Client: The target is a type II toxin-antitoxin system MqsA family antitoxin from Bacillota: MDCIVCKGELIKKEINHIVDIEGQIIIIKNVPAEVCKQCGESFFENQVALRLEQIVEEIRSNKAEITIVNYYDKVA

The starting nanobody, numbered sequentially, is: QVQLVESGGGLVQVGGSLRLSCVVSGSISSVSYMGWYRQAPGKRREMVADISSGGRTHYAGSVKGRFTISRDNAKKTSYLQMNNVKPEDTGVYYCRLETFSGYWGQGTQVTVSS

Consultant: All structures and effects here come from a structural model, so they are plausible predictions that no measurement has confirmed.

Client: The first variant changes the binder's serine 29 to glutamate, in CDR1. The serine only grazes target Phe44.

Consultant: Predicted affinity decreases. The variant has no reliable pose, so the cause is unclear.

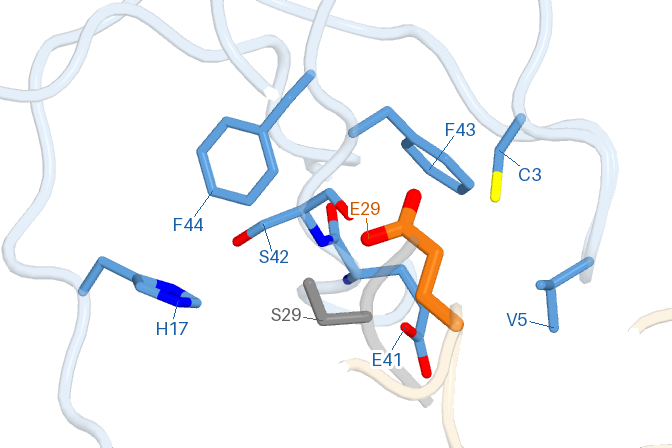
Serine 29 to glutamate, overlaid near target Glu41 and Phe44, with the old side chain gray, the new one orange and target residues blue. Dashes in these pictures mark polar contacts in a single prediction; the discussion ignores those that don't recur across predictions.

Client: What about glycine 54 to alanine with glutamate 98 to isoleucine? Gly54 in CDR2 brushes target Glu53, and Glu98 in CDR3 rests against target Ile21.

Consultant: Predicted binding is weaker. The complex is too uncertain to interpret, and either mutation could be responsible.

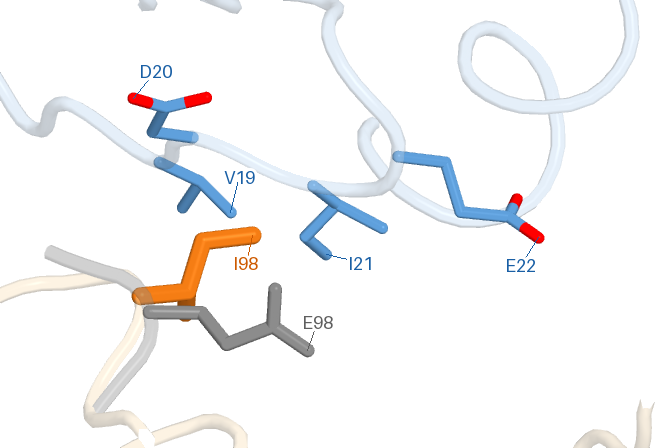
Glutamate 98 to isoleucine, overlaid near target Asp20 and Ile21.

Client: And isoleucine 28 to histidine? This CDR1 residue has no lasting contact with the target.

Consultant: Predicted affinity is about the same, so the starting design remains the current lead. That fits a position outside the interface, though the variant's pose is uncertain.

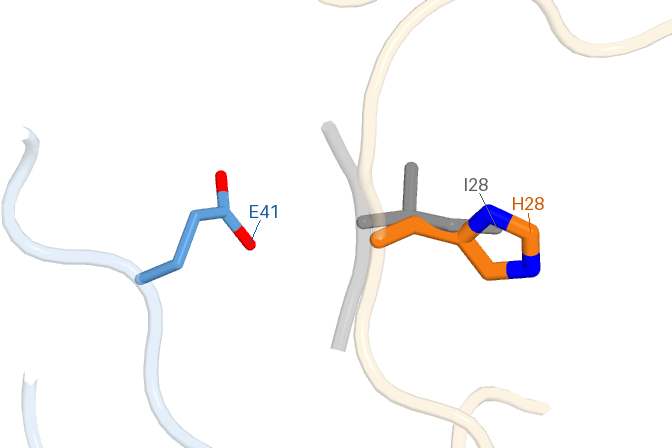
Isoleucine 28 to histidine, with target Glu41.

Client: Next is valine 31 to methionine, in CDR1. The valine nestles against target His17, Phe44, Ala49 and Leu52.

Consultant: This variant is predicted to bind more weakly, with no dependable pose. A flexible chain may fit this largely hydrophobic patch poorly, despite being nonpolar.

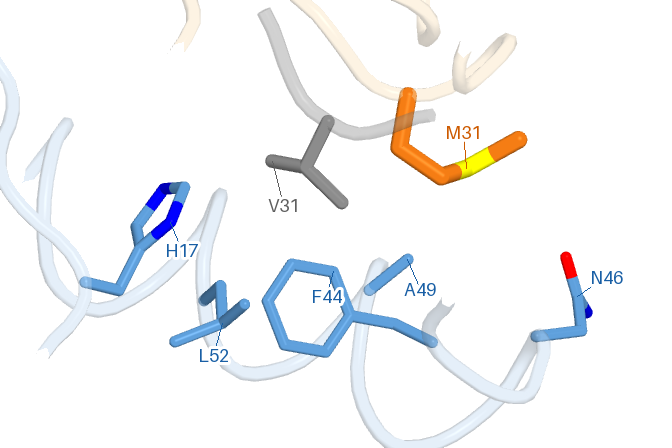
Valine 31 to methionine, with target His17, Phe44 and Leu52.

Client: How about valine 31 to isoleucine, at that same patch, with arginine 96 to tyrosine? Arg96 in CDR3 lies against target Asp20, forming a salt bridge and a hydrogen bond to its backbone.

Consultant: Predicted affinity decreases. No clear pose emerges. Tyrosine cannot keep the salt bridge, but its effect cannot be separated from the isoleucine's.

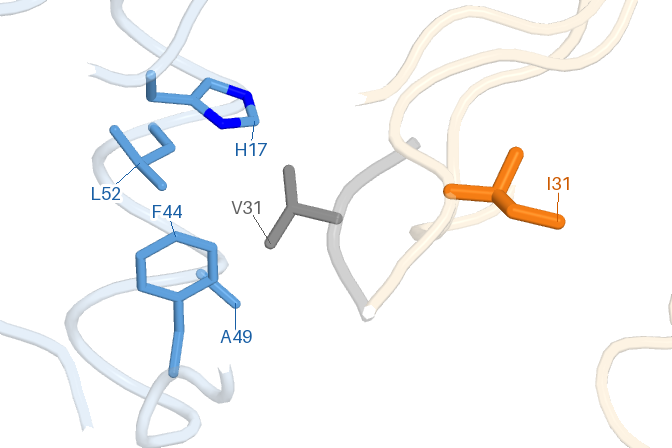
Valine 31 to isoleucine, overlaid near target Phe44 and Leu52.

Client: What of glycine 54 to asparagine with glutamate 98 to lysine? The originals sit by target Glu53 and Ile21, respectively.

Consultant: The pair gives weaker predicted binding. Added bulk or the reversed charge could matter, but there is no trustworthy pose to judge from.

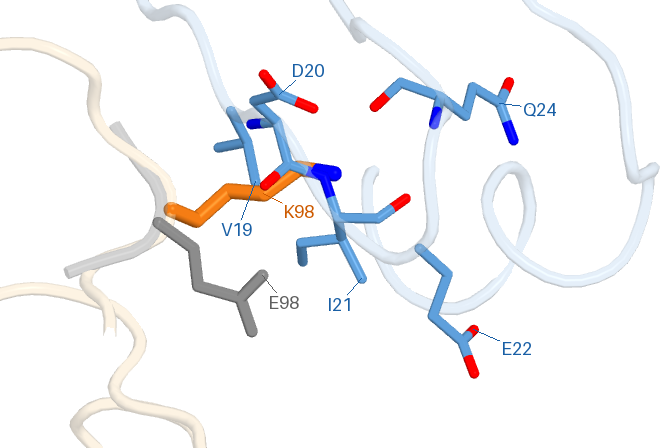
Glutamate 98 to lysine, overlaid near target Asp20, Ile21 and Glu22.

Client: Then serine 27 to tryptophan, in CDR1? The serine hydrogen-bonds to target Glu41.

Consultant: Predicted affinity increases, and this becomes the current lead. Trp27 spreads across target Ile4, Val5, Glu41 and Phe43. Burying that mostly nonpolar surface probably outweighs losing the hydrogen bond and the packing of binder Arg96 against target Asp20.

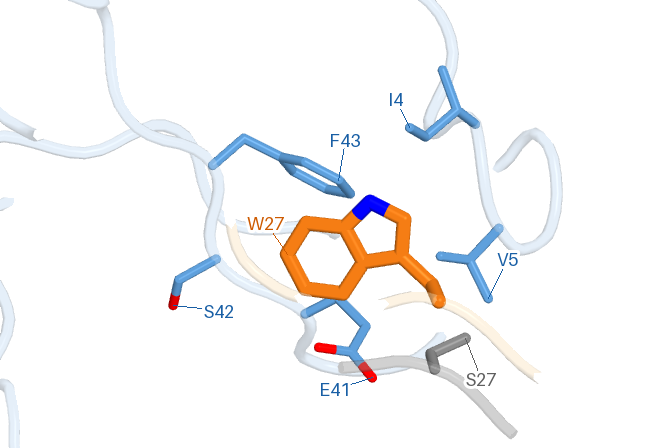
Serine 27 to tryptophan, with target Ile4, Val5, Glu41 and Phe43.

Client: Keeping Trp27, what about serine 30 to aspartate with aspartate 50 to asparagine? Ser30 skims target Phe44 and Ala49, while Asp50 in CDR2 forms a salt bridge with target Arg60.

Consultant: Predicted binding is much weaker, and the pose is unresolved. Neutral asparagine gives up the salt bridge, and a charge at position 30 may be costly too.

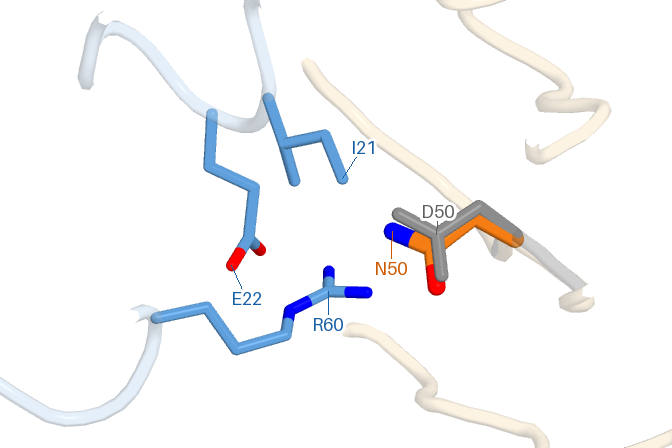
Aspartate 50 to asparagine, overlaid near target Glu22 and Arg60.

Client: And valine 31 to phenylalanine with serine 101 to glycine? Val31 meets target His17, Phe44, Ala49 and Leu52; Ser101 in CDR3 has no consistent partner.

Consultant: This variant is predicted to bind more tightly, so both mutations carry forward. Phe31 leaves target Ala49 but keeps the other three and adds Val19, Glu53 and Val56. Gly101 just reaches target Ile18. Binder Ser30 and Glu98 gain hydrogen bonds to the target backbone at Phe44 and Asp20, respectively, and Glu98 moves from target Ile21 to Val19. The ring may fill the patch better while glycine lets CDR3 settle, but neither mutation is tested alone.

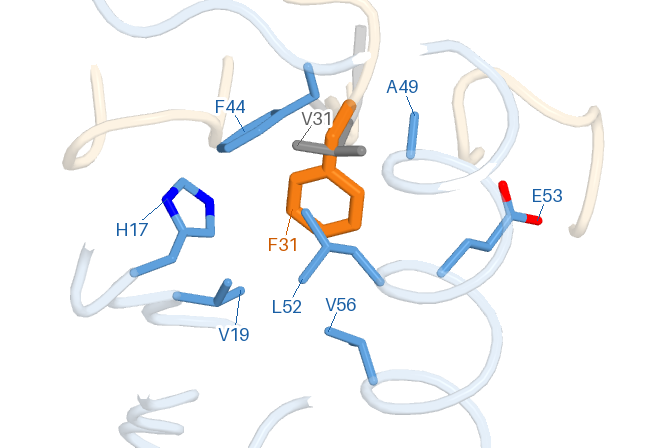
Valine 31 to phenylalanine, with target His17, Val19, Leu52 and Val56.

Client: Next is phenylalanine 100 to alanine, in CDR3. In the current lead, its ring lies against target His17, Ser42 and Phe44.

Consultant: Predicted binding is stronger, and Ala100 joins the current lead. It only brushes target His17 and Ile18, so contacts don't explain the gain. Perhaps the old ring crowds binder Phe31, which uses some of the same surface.

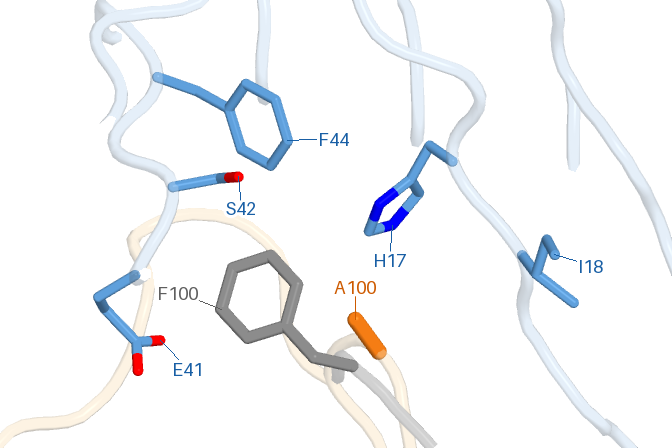
Phenylalanine 100 to alanine, with target His17, Ser42 and Phe44.

Client: What about serine 53 to glycine with arginine 96 to tryptophan? Ser53 in CDR2 grazes target Glu53, and Arg96 hydrogen-bonds to the backbone of target Asp20.

Consultant: Predicted affinity is essentially unchanged, and neither mutation is kept. Trp96 leans on target Ile21, while binder Asp50 comes near the similarly negative target Glu22. Gains and losses may cancel.

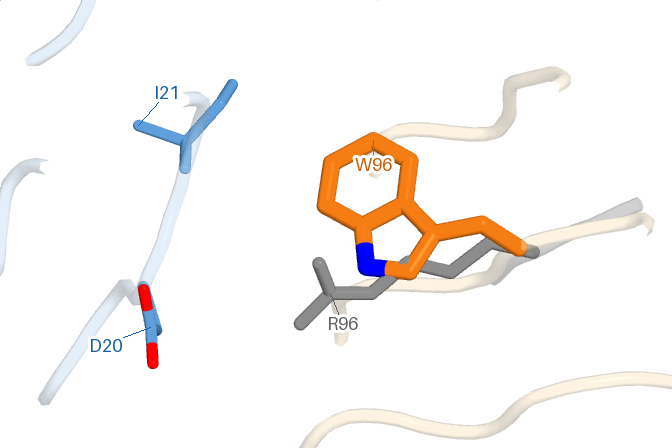
Arginine 96 to tryptophan, with target Asp20 and Ile21.

Client: And glutamate 98 to lysine alone? Glu98 now lies along target Val19 and Asp20, hydrogen-bonding to the Asp20 backbone.

Consultant: Predicted affinity decreases sharply, with no credible pose. Lysine might seem suited to the acidic target residues nearby, but its side chain cannot accept a hydrogen bond from the backbone, which probably matters more.

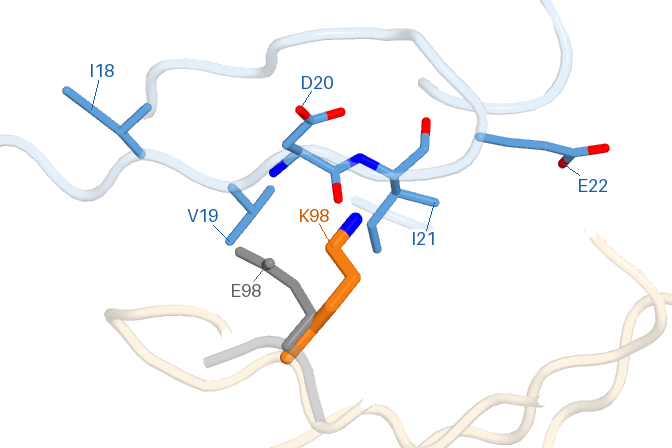
Glutamate 98 to lysine, overlaid near target Val19 and Asp20.

Client: How does serine 30 to tryptophan fare? The serine hydrogen-bonds to the backbone of target Phe44.

Consultant: It is predicted to bind far more weakly. Trp30 finds no stable contact, binder Gly54 and Arg96 lose their hydrogen bonds to target Glu53 and Asp20, and binder Glu98 loses its packing against Asp20. The bulky ring seems to unsettle the wider interface.

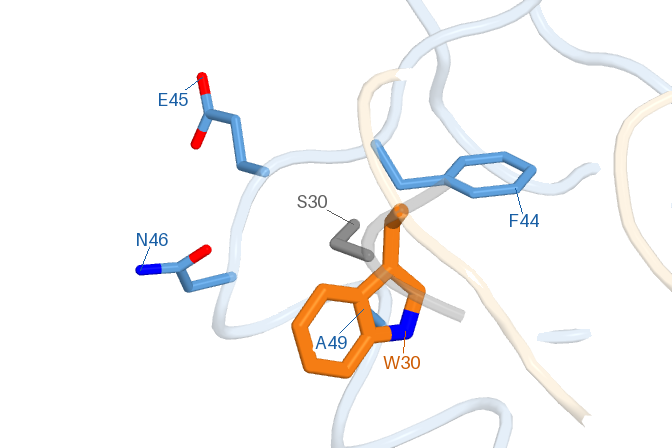
Serine 30 to tryptophan, with target Phe44, Asn46 and Ala49.

Client: Then histidine 58 to glutamine with glutamate 98 to isoleucine? His58 in CDR2 touches target Glu57 and Arg60, hydrogen-bonding to Glu57. Glu98 holds target Val19 and Asp20.

Consultant: Predicted binding is far weaker. Gln58 hydrogen-bonds to target Arg60, Ile98 meets target Ile21, and the nanobody shifts. Its Phe31 picks up target Asn46, Ala49 and Leu50, but its Trp27 leaves target Val5 and Glu41, and its Ser30 loses the backbone bond. The two original residues may together help hold the nanobody in register.

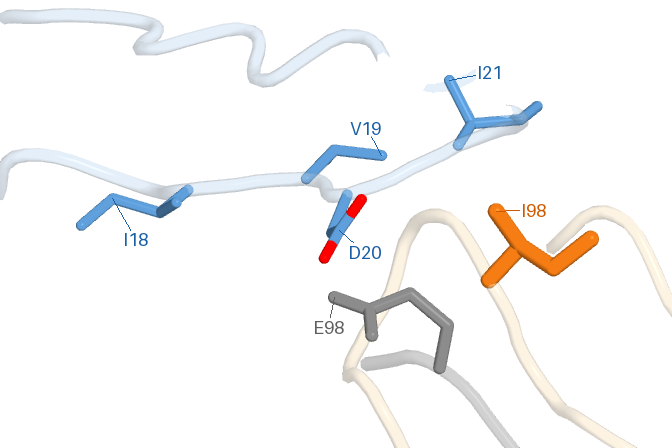
Glutamate 98 to isoleucine, with target Val19, Asp20 and Ile21.

Client: What of phenylalanine 31 to arginine with glycine 54 to histidine? Phe31 contacts target His17, Val19, Leu52, Glu53 and Val56, and the Gly54 backbone hydrogen-bonds to Glu53.

Consultant: There is a large decrease in predicted affinity, and no reliable pose. Burying a charge in that hydrophobic patch is probably costly, though the histidine may contribute.

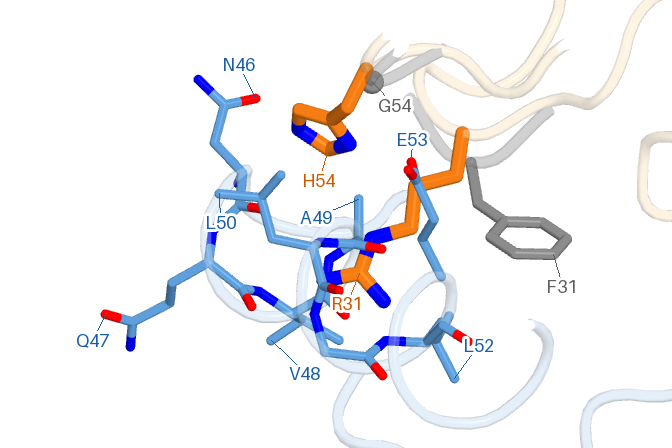
Phenylalanine 31 to arginine and glycine 54 to histidine, overlaid near target Ala49, Leu52 and Glu53.

Client: And glutamate 98 to leucine, where the glutamate engages target Val19 and Asp20?

Consultant: Predicted binding is weaker. Leu98 rests on target Val19 and Ile21, but the Asp20 bond is gone. Binder Thr99 also loses its backbone hydrogen bond to target His17, and binder Asp50 nears the like charge of target Glu22. Nonpolar packing apparently compensates only in part.

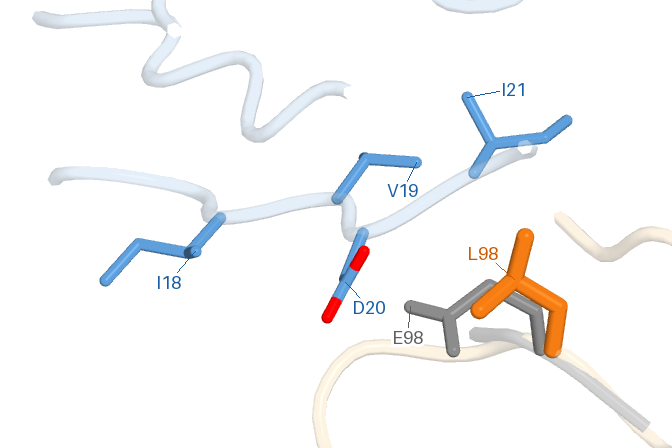
Glutamate 98 to leucine, with target Val19, Asp20 and Ile21.

Client: What about serine 53 to glycine by itself? The serine makes only glancing contact with target Glu53.

Consultant: Predicted affinity decreases greatly. Gly53 still grazes Glu53, so local contacts don't explain it. Farther off, binder Glu98 slips from target Val19 and Asp20 to Ile21, losing its hydrogen bond, although binder Phe31 gains target Ala49 and binder Arg96 regains its salt bridge. Glycine may loosen the fit, an effect that Trp96 perhaps offsets in the earlier pairing.

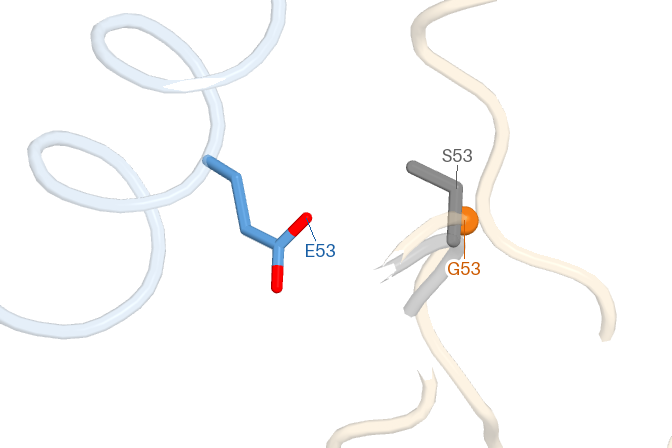
Serine 53 to glycine, with target Glu53.

Client: And glutamate 98 to aspartate? Again, the glutamate's partners are target Val19 and Asp20.

Consultant: This variant is predicted to bind much more weakly. Asp98 scarcely reaches target Asp20 and Ile21. It has the same charge, but with one carbon fewer it is probably too short for the backbone bond.

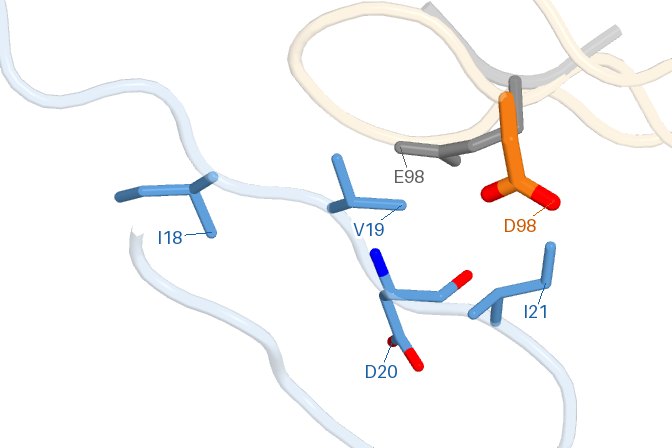
Glutamate 98 to aspartate, with target Val19, Asp20 and Ile21.

Client: Which design is best overall?

Consultant: The one combining serine 27 to tryptophan, valine 31 to phenylalanine, phenylalanine 100 to alanine and serine 101 to glycine. It is predicted to bind far more tightly than the start, with a confidently modelled interface: QVQLVESGGGLVQVGGSLRLSCVVSGWISSFSYMGWYRQAPGKRREMVADISSGGRTHYAGSVKGRFTISRDNAKKTSYLQMNNVKPEDTGVYYCRLETAGGYWGQGTQVTVSS

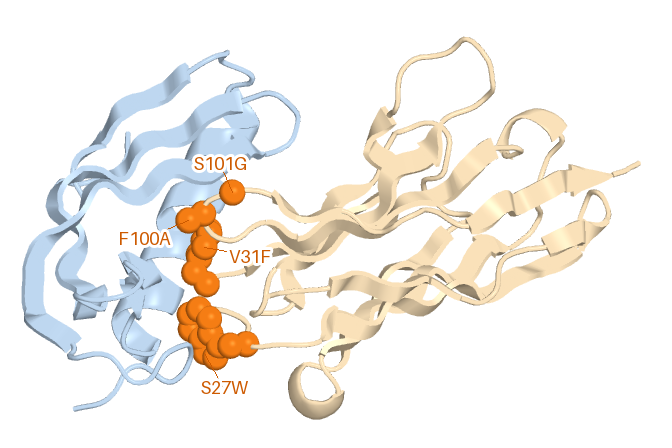
The final complex, with the target pale blue, the binder pale orange and the mutated side chains as orange spheres.

Client: So what does this target want from a binder?

Consultant: The predictions favor two aromatic anchors in CDR1: Trp27 over target Ile4, Val5 and Phe43, and Phe31 between the target's His17 and Val19 strand and its Leu52 and Val56 helix. With those in place, they favor small residues at binder positions 100 and 101, though only Ala100 is tested alone.

They also favor hydrogen bonds to the target backbone, from a compact Ser30 and from Glu98, whose length and chemistry both seem to matter. Binder Tyr33, Asp50, Ser52, Gly54 and His58 supply polar partners for target Glu53, Glu57 and Arg60, although their individual worth is untested. Binder Arg96 may be more negotiable.

On the binder, the predictions argue against replacing Glu98, and against glutamate at 29, bulk at 30, methionine at 31 and glycine alone at 53. Paired mutations also cast doubt on placing a charge at 31 or removing the one at 50.